# A nanobody interface with a Veillonella DUF2922 protein

The starting design was a nanobody (VHH) that sat with all three CDRs against a DUF2922 domain-containing protein from unclassified Veillonella. All structures and binding effects described here were computed, not measured.

Target sequence: MAASTVVKKELHLVFTDTSKEEVNIVVAFPKEGVTKTEIDTVGQLMVEKDVLRGRKDQRLTNFQHGALVTTESTVVE

Starting nanobody: QVQLQESGGGLVQPGGSLRLSCTASESRIFILYMGWYRQISGKERELVARIYVENGRTDYSDSVKGRFTITRDNTKNTVYLQMNSLKRGDTAVYYCNALFLRGLEPAEIWGQGTQVTVSS

Folding the sequences together gives this model.
Amino acid sequence: MAASTVVKKELHLVFTDTSKEEVNIVVAFPKEGVTKTEIDTVGQLMVEKDVLRGRKDQRLTNFQHGALVTTESTVVE
Amino acid sequence: QVQLQESGGGLVQPGGSLRLSCTASESRIFILYMGWYRQISGKERELVARIYVENGRTDYSDSVKGRFTITRDNTKNTVYLQMNSLKRGDTAVYYCNALFLRGLEPAEIWGQGTQVTVSS
């Protein structure tokens, strides 16, 4: 018998700002099968377009990586 | 397809005010920024104002700073440009612009434009 399972996927993008502190954003609605190339392209775009900032209004300097975070919740029977 | 719906242009006397609005038509997109550019006749399109959706930061061109204010409606994908103390030099076609992600594919889109005419 299959237990009831809820799965949630989020794309977390990680950056460094001018103070070398980590800056994170969660991107909603990632498509299935997103590639490293697509993730890197968006990360670089976000740095170029200055779309978010770190603490004390610090500009982003580098895109570090993206992470697909999957959360599963299973009802215990 | 994502479309931008613009409204609010028209004819006004110098010193007057207008309010432009722009709404993105699709709800399952991640909007990075929205704003306005304008094209004065015979010139290239130039940035007027932009709002960054994640943190609410705004940018203005020097020529409109202090006179124009961009705001966002938190309940919709809508931004407004309040244009006060209008001058003849503000006469232009104003284009709404947005940068967004759909399924992590970036796209930039433009509205059809709305005429603002400041005339004595």

Numbering is sequential along each chain, not by an antibody scheme. In CDR1, Arg28 lay against target Phe29, Phe30 against target strand residues Ile25 and Val27, and Leu32 against target Val51. In CDR2, Tyr52 covered target Asp50 and Val51, and Arg57 formed a salt bridge with that aspartate. In CDR3, Leu101 and Pro106 met target helix residues Val42 and Leu45, while Leu104 nestled among target Leu11, Val34, Ile39 and Val42.

Each candidate was made from the best design so far, called the template.

## Around target Val42, Asp50 and Val51

The Asn55Gly/Leu101Phe candidate was predicted to bind far worse than the template. Binder Asn55 had grazed target residues 51–53, and Leu101 had rested on target Val42. The candidate could not be placed reliably. A bulkier ring or a more flexible CDR2 could have been responsible.

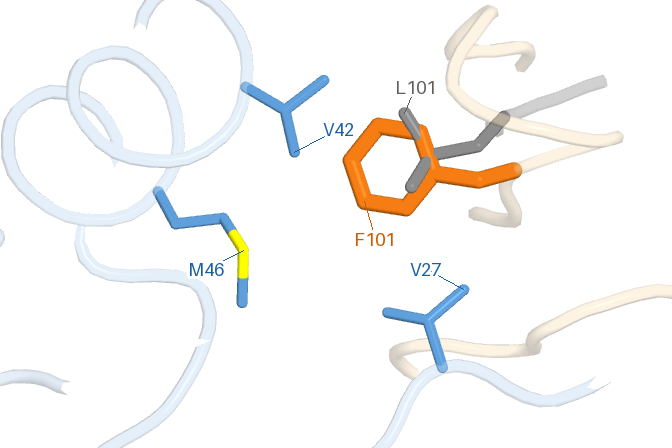
Leu101Phe near target Val27, Val42 and Met46, with the old side chain gray, the new one orange and target residues blue. Only one of the repeated predictions is pictured each time, with dashes for its possible hydrogen bonds; a bond that most other predictions lack is treated as absent in the text.

Tyr33Ser/Tyr52Trp was computed to be strongly destabilizing for binding. Binder Tyr33 had only brushed target Val51, whereas Tyr52 had covered both it and target Asp50. No dependable pose remained, so the loss of one ring could not be separated from the enlargement of the other.

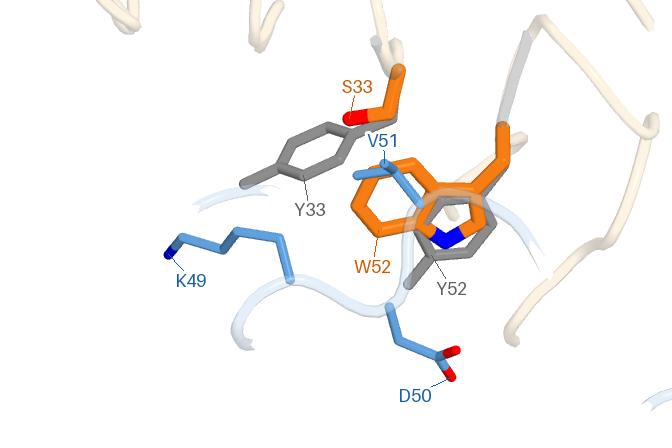
Tyr33Ser/Tyr52Trp laid onto the template's pose, with target Lys49, Asp50 and Val51.

The predicted effect of Tyr33Arg, judged against the template, was a large reduction in binding. This substitution alone left the complex uncertain, despite the tyrosine's marginal contact with target Val51. The ring may have supported neighboring binder loops, or a positive charge may have been unwelcome near target Lys49.

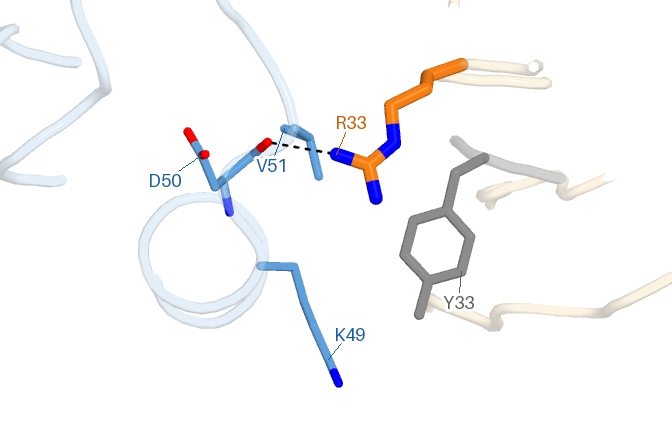
Tyr33Arg beside target Lys49, Asp50 and Val51.

With Tyr52Lys, predicted affinity worsened sharply. Lysine could in principle have paired with target Asp50, but no convincing arrangement emerged. This suggested that the tyrosine's broad face against target Asp50 and Val51 was worth more than a complementary charge.

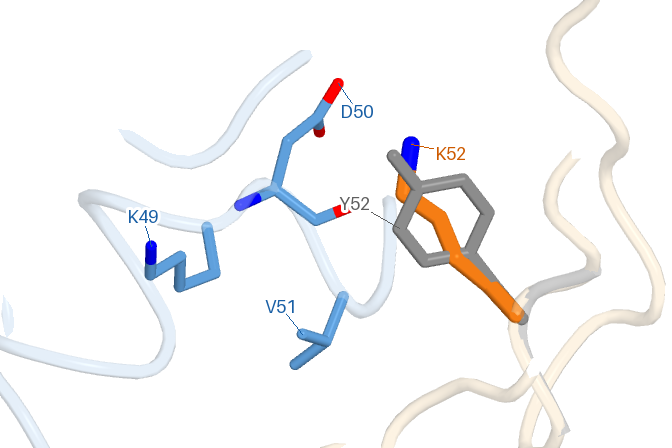
Tyr52Lys laid onto the template's pose, with target Lys49, Asp50 and Val51.

## The nonpolar contacts of CDR1 and CDR3

Taken as a pair, Leu32Ile/Gly103Leu appeared to strongly disfavor modelled binding. Binder Leu32 had touched target Val51, and Gly103 had skimmed target Phe29 and Lys31. The new contacts could not be established. Isoleucine branches nearer the backbone, and replacing glycine restricts a loop, so either might have spoiled the fit.

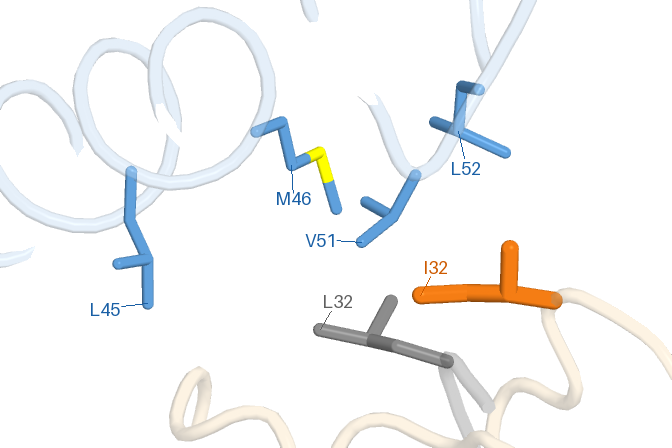
Leu32Ile with target Leu45, Met46, Val51 and Leu52.

The Tyr52Ala/Leu104Trp candidate was expected to bind much worse. It removed the ring from target Asp50 and Val51 and put a large indole where leucine had fitted a nonpolar cluster of the target. No trustworthy pose resulted, and both lost packing and crowding were plausible causes.

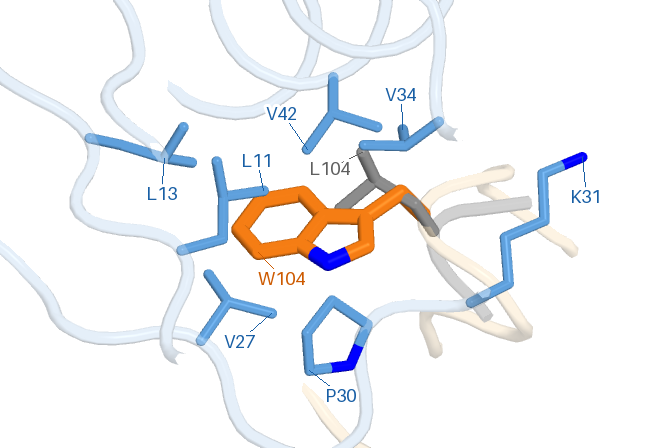
Leu104Trp laid onto the template's pose, with target Leu11, Val34, Val42 and neighbors.

For Phe30Leu/Tyr52Asn, the computed verdict was a severe destabilization of binding. The binder gave up aromatic contacts with both the target's Ile25/Val27 strand and its Asp50/Val51 loop, and its position became uncertain. The smaller side chains may have covered these surfaces poorly.

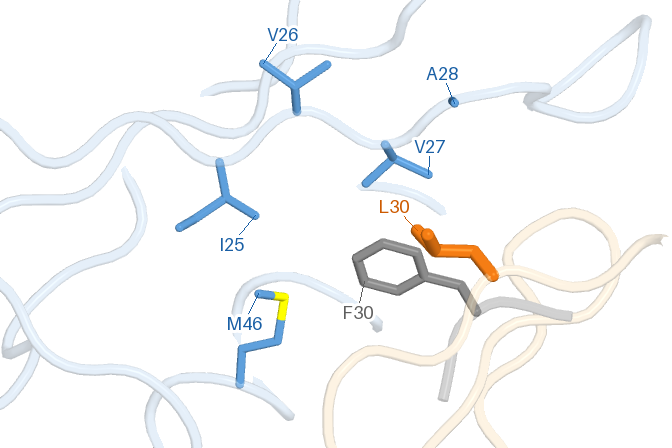
Phe30Leu beside target Ile25 through Ala28 and Met46.

The effect of Arg28Thr/Pro106Leu on predicted binding was a reduction. Binder Thr28 lost the arginine's contact with target Phe29, while Leu106 kept target Leu45 and added Met46 and Lys49. The wider helix contact apparently did not repay the loss of the arginine's packing or of proline's rigidity.

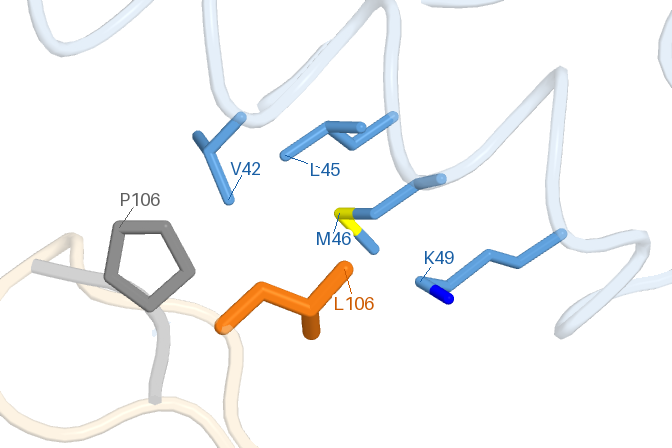
Pro106Leu with target Val42, Leu45, Met46 and Lys49.

## The periphery of CDR1 and CDR3

With Ser27Leu/Phe100Leu, predicted affinity improved, and this candidate became the template. Binder position 27 still only grazed target Phe29, and position 100 had no persistent target contact before or after. Elsewhere, binder Tyr33 settled onto target Val51 and Leu104 lost target Ile39. The loops may have adjusted, but the contacts did not clearly explain the gain.

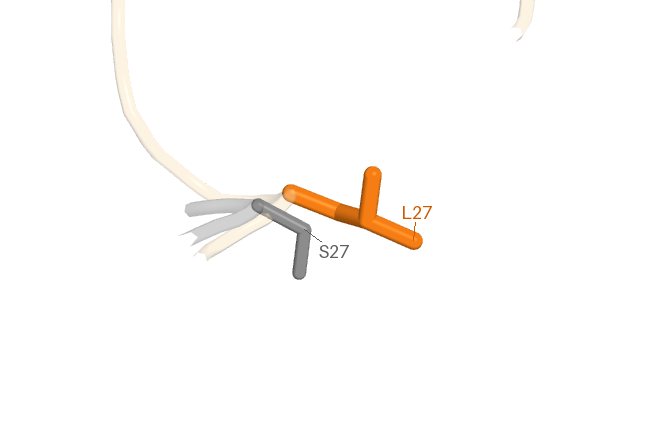
Ser27Leu, with no target residue close enough to draw.

Taken together, Ala107Leu/Glu108Asp appeared to favor computed binding, and both were carried forward. Neither position engaged the target consistently in either design, but binder Leu104 gained contact with target Pro30. An indirect effect on CDR3 shape was plausible, though neither substitution could be credited alone.

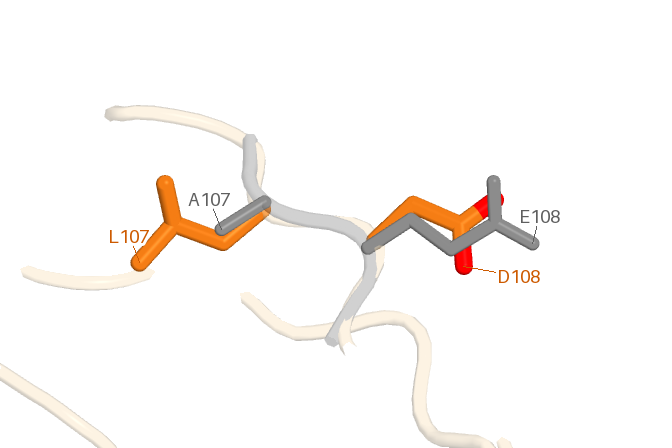
Ala107Leu/Glu108Asp, with no target residue near enough to show.

## CDR2 at target Leu52 and Arg53

The Asn55Asp candidate was predicted to bind better and became the template. Binder Asn55 had held no lasting contact in the preceding template, whereas Asp55 lay against target Leu52 and hydrogen-bonded to the backbone of target Arg53. A carboxylate is a strong hydrogen-bond acceptor, which probably helped. Its charge may also have eased the proximity of binder Arg57 to target Arg53.

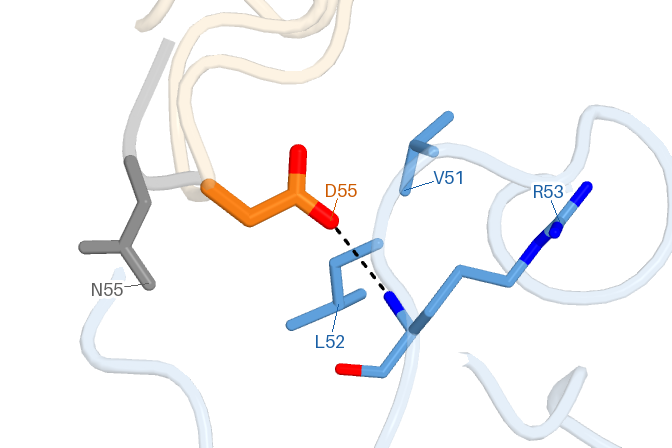
Asn55Asp beside target Val51, Leu52 and Arg53.

## The target's helix, strand and adjoining loops

Leu101Tyr was computed to be strongly destabilizing for binding. The leucine had rested on target Val42, and with tyrosine the binder had no reliable placement. Like the earlier candidate containing Leu101Phe, this result was consistent with too little room for an aromatic ring against the helix.

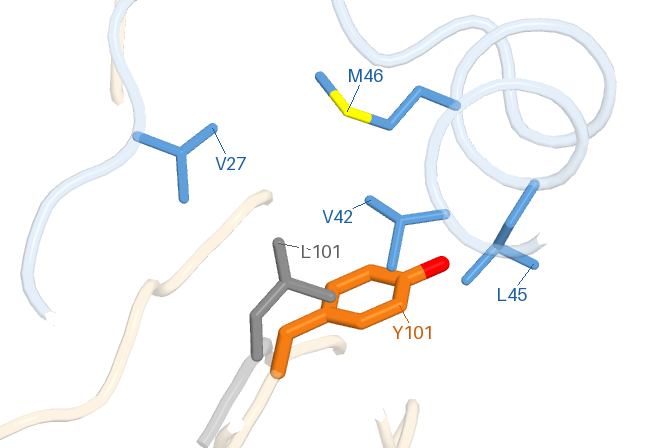
Leu101Tyr laid onto the template's pose, with target Val27, Val42, Leu45 and Met46.

Judged against the updated template, the predicted effect of Leu32Ile/Gly103Leu was again a large reduction in binding. Binder Leu32 had by then reached target Met46 as well as Val51, and Gly103 had skimmed target Phe29, Pro30 and Lys31. The pose again became indeterminate, so the intervening substitutions had not made this pair tolerable.

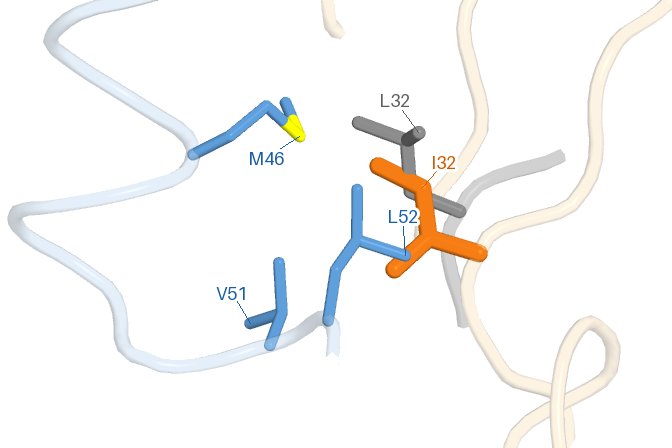
Leu32Ile with target Met46, Val51 and Leu52.

With Phe30Trp/Glu54Ile, predicted affinity was roughly maintained, and the template was kept. Binder Trp30 retained target Ile25, Val27 and Ala28 but exchanged Val26 for Met46. Binder Ile54 kept target Leu52 and lost Ile25, while binder Asp55 lost its contact with Leu52. Gains and losses may have cancelled.

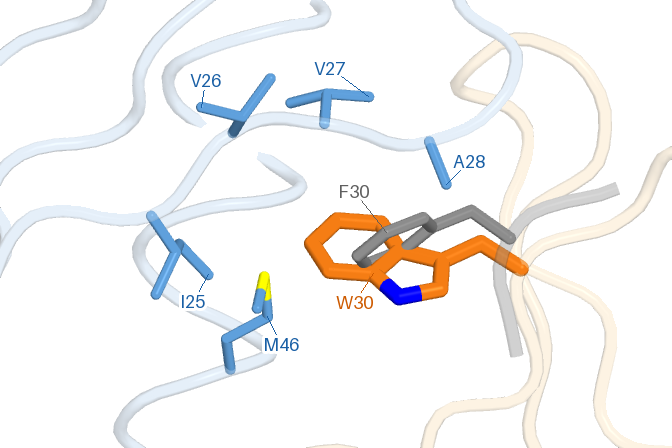
Phe30Trp beside target Ile25 through Ala28 and Met46.

In combination, Arg28Trp/Tyr52Asn appeared to heavily disfavor modelled binding. Binder Arg28 had lain on target Phe29 and Tyr52 on target Asp50 and Val51, and no credible pose survived their replacement. Every candidate lacking Tyr52 had fared similarly, which pointed to that position without clearing Trp28.

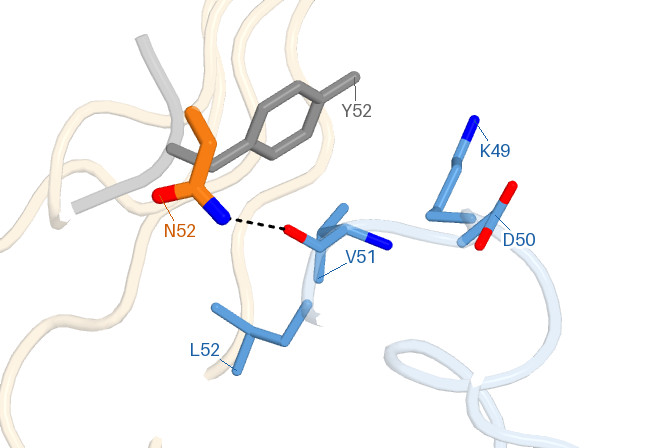
Tyr52Asn with target Lys49, Asp50, Val51 and Leu52.

The Leu32Val/Gly103Leu candidate was predicted to bind far worse, and its contacts could not be assigned. Valine may have fallen short of target Met46 and Val51, or Leu103 may have crowded the target's Phe29–Lys31 loop. Gly103Leu always came with a substitution at binder position 32, so the cause stayed unresolved.

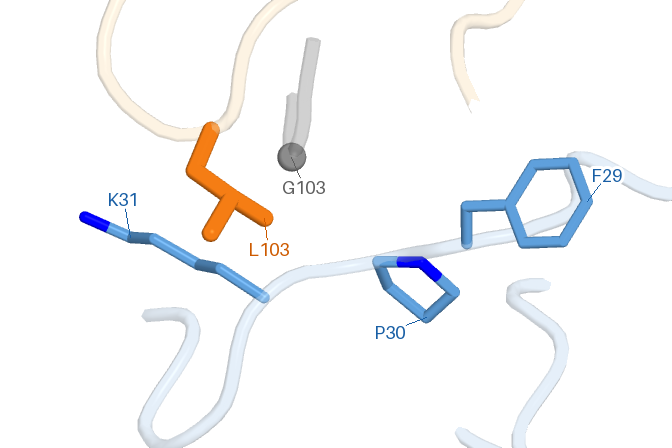
Gly103Leu laid onto the template's pose, with target Phe29, Pro30 and Lys31.

## The whole interface

The best design carried Ser27Leu/Asn55Asp/Phe100Leu/Ala107Leu/Glu108Asp. It was predicted to bind far better than the start, with a confidently modelled interface.

Final nanobody: QVQLQESGGGLVQPGGSLRLSCTASELRIFILYMGWYRQISGKERELVARIYVEDGRTDYSDSVKGRFTITRDNTKNTVYLQMNSLKRGDTAVYYCNALLLRGLEPLDIWGQGTQVTVSS

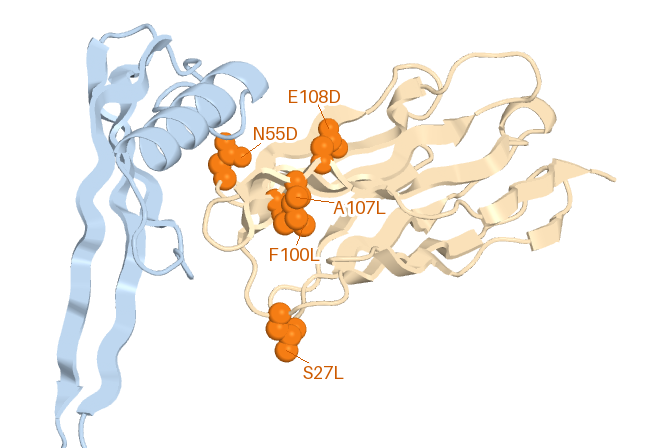
The final complex, with the target pale blue, the binder pale orange and side chains that differ from the start as orange spheres.

The predictions favored a largely nonpolar interface with a polar edge in CDR2. The clearest evidence came from single substitutions, which supported binder Tyr33 and Tyr52 at the target's Asp50/Val51 loop, Leu101 on target Val42, and Asp55 at the backbone of target Arg53. Binder Arg57 kept its salt bridge to target Asp50 but was never varied.

Paired substitutions gave less direct support for keeping binder Arg28, Leu32, Gly103, Leu104 and Pro106, and for an aromatic residue at position 30 against the target strand. They also favored Leu27 with Leu100 and Leu107 with Asp108, binder residues with little or no target contact. The predictions argued against replacing either tyrosine, putting an aromatic ring at position 101, or combining a beta-branched residue at 32 with leucine at 103.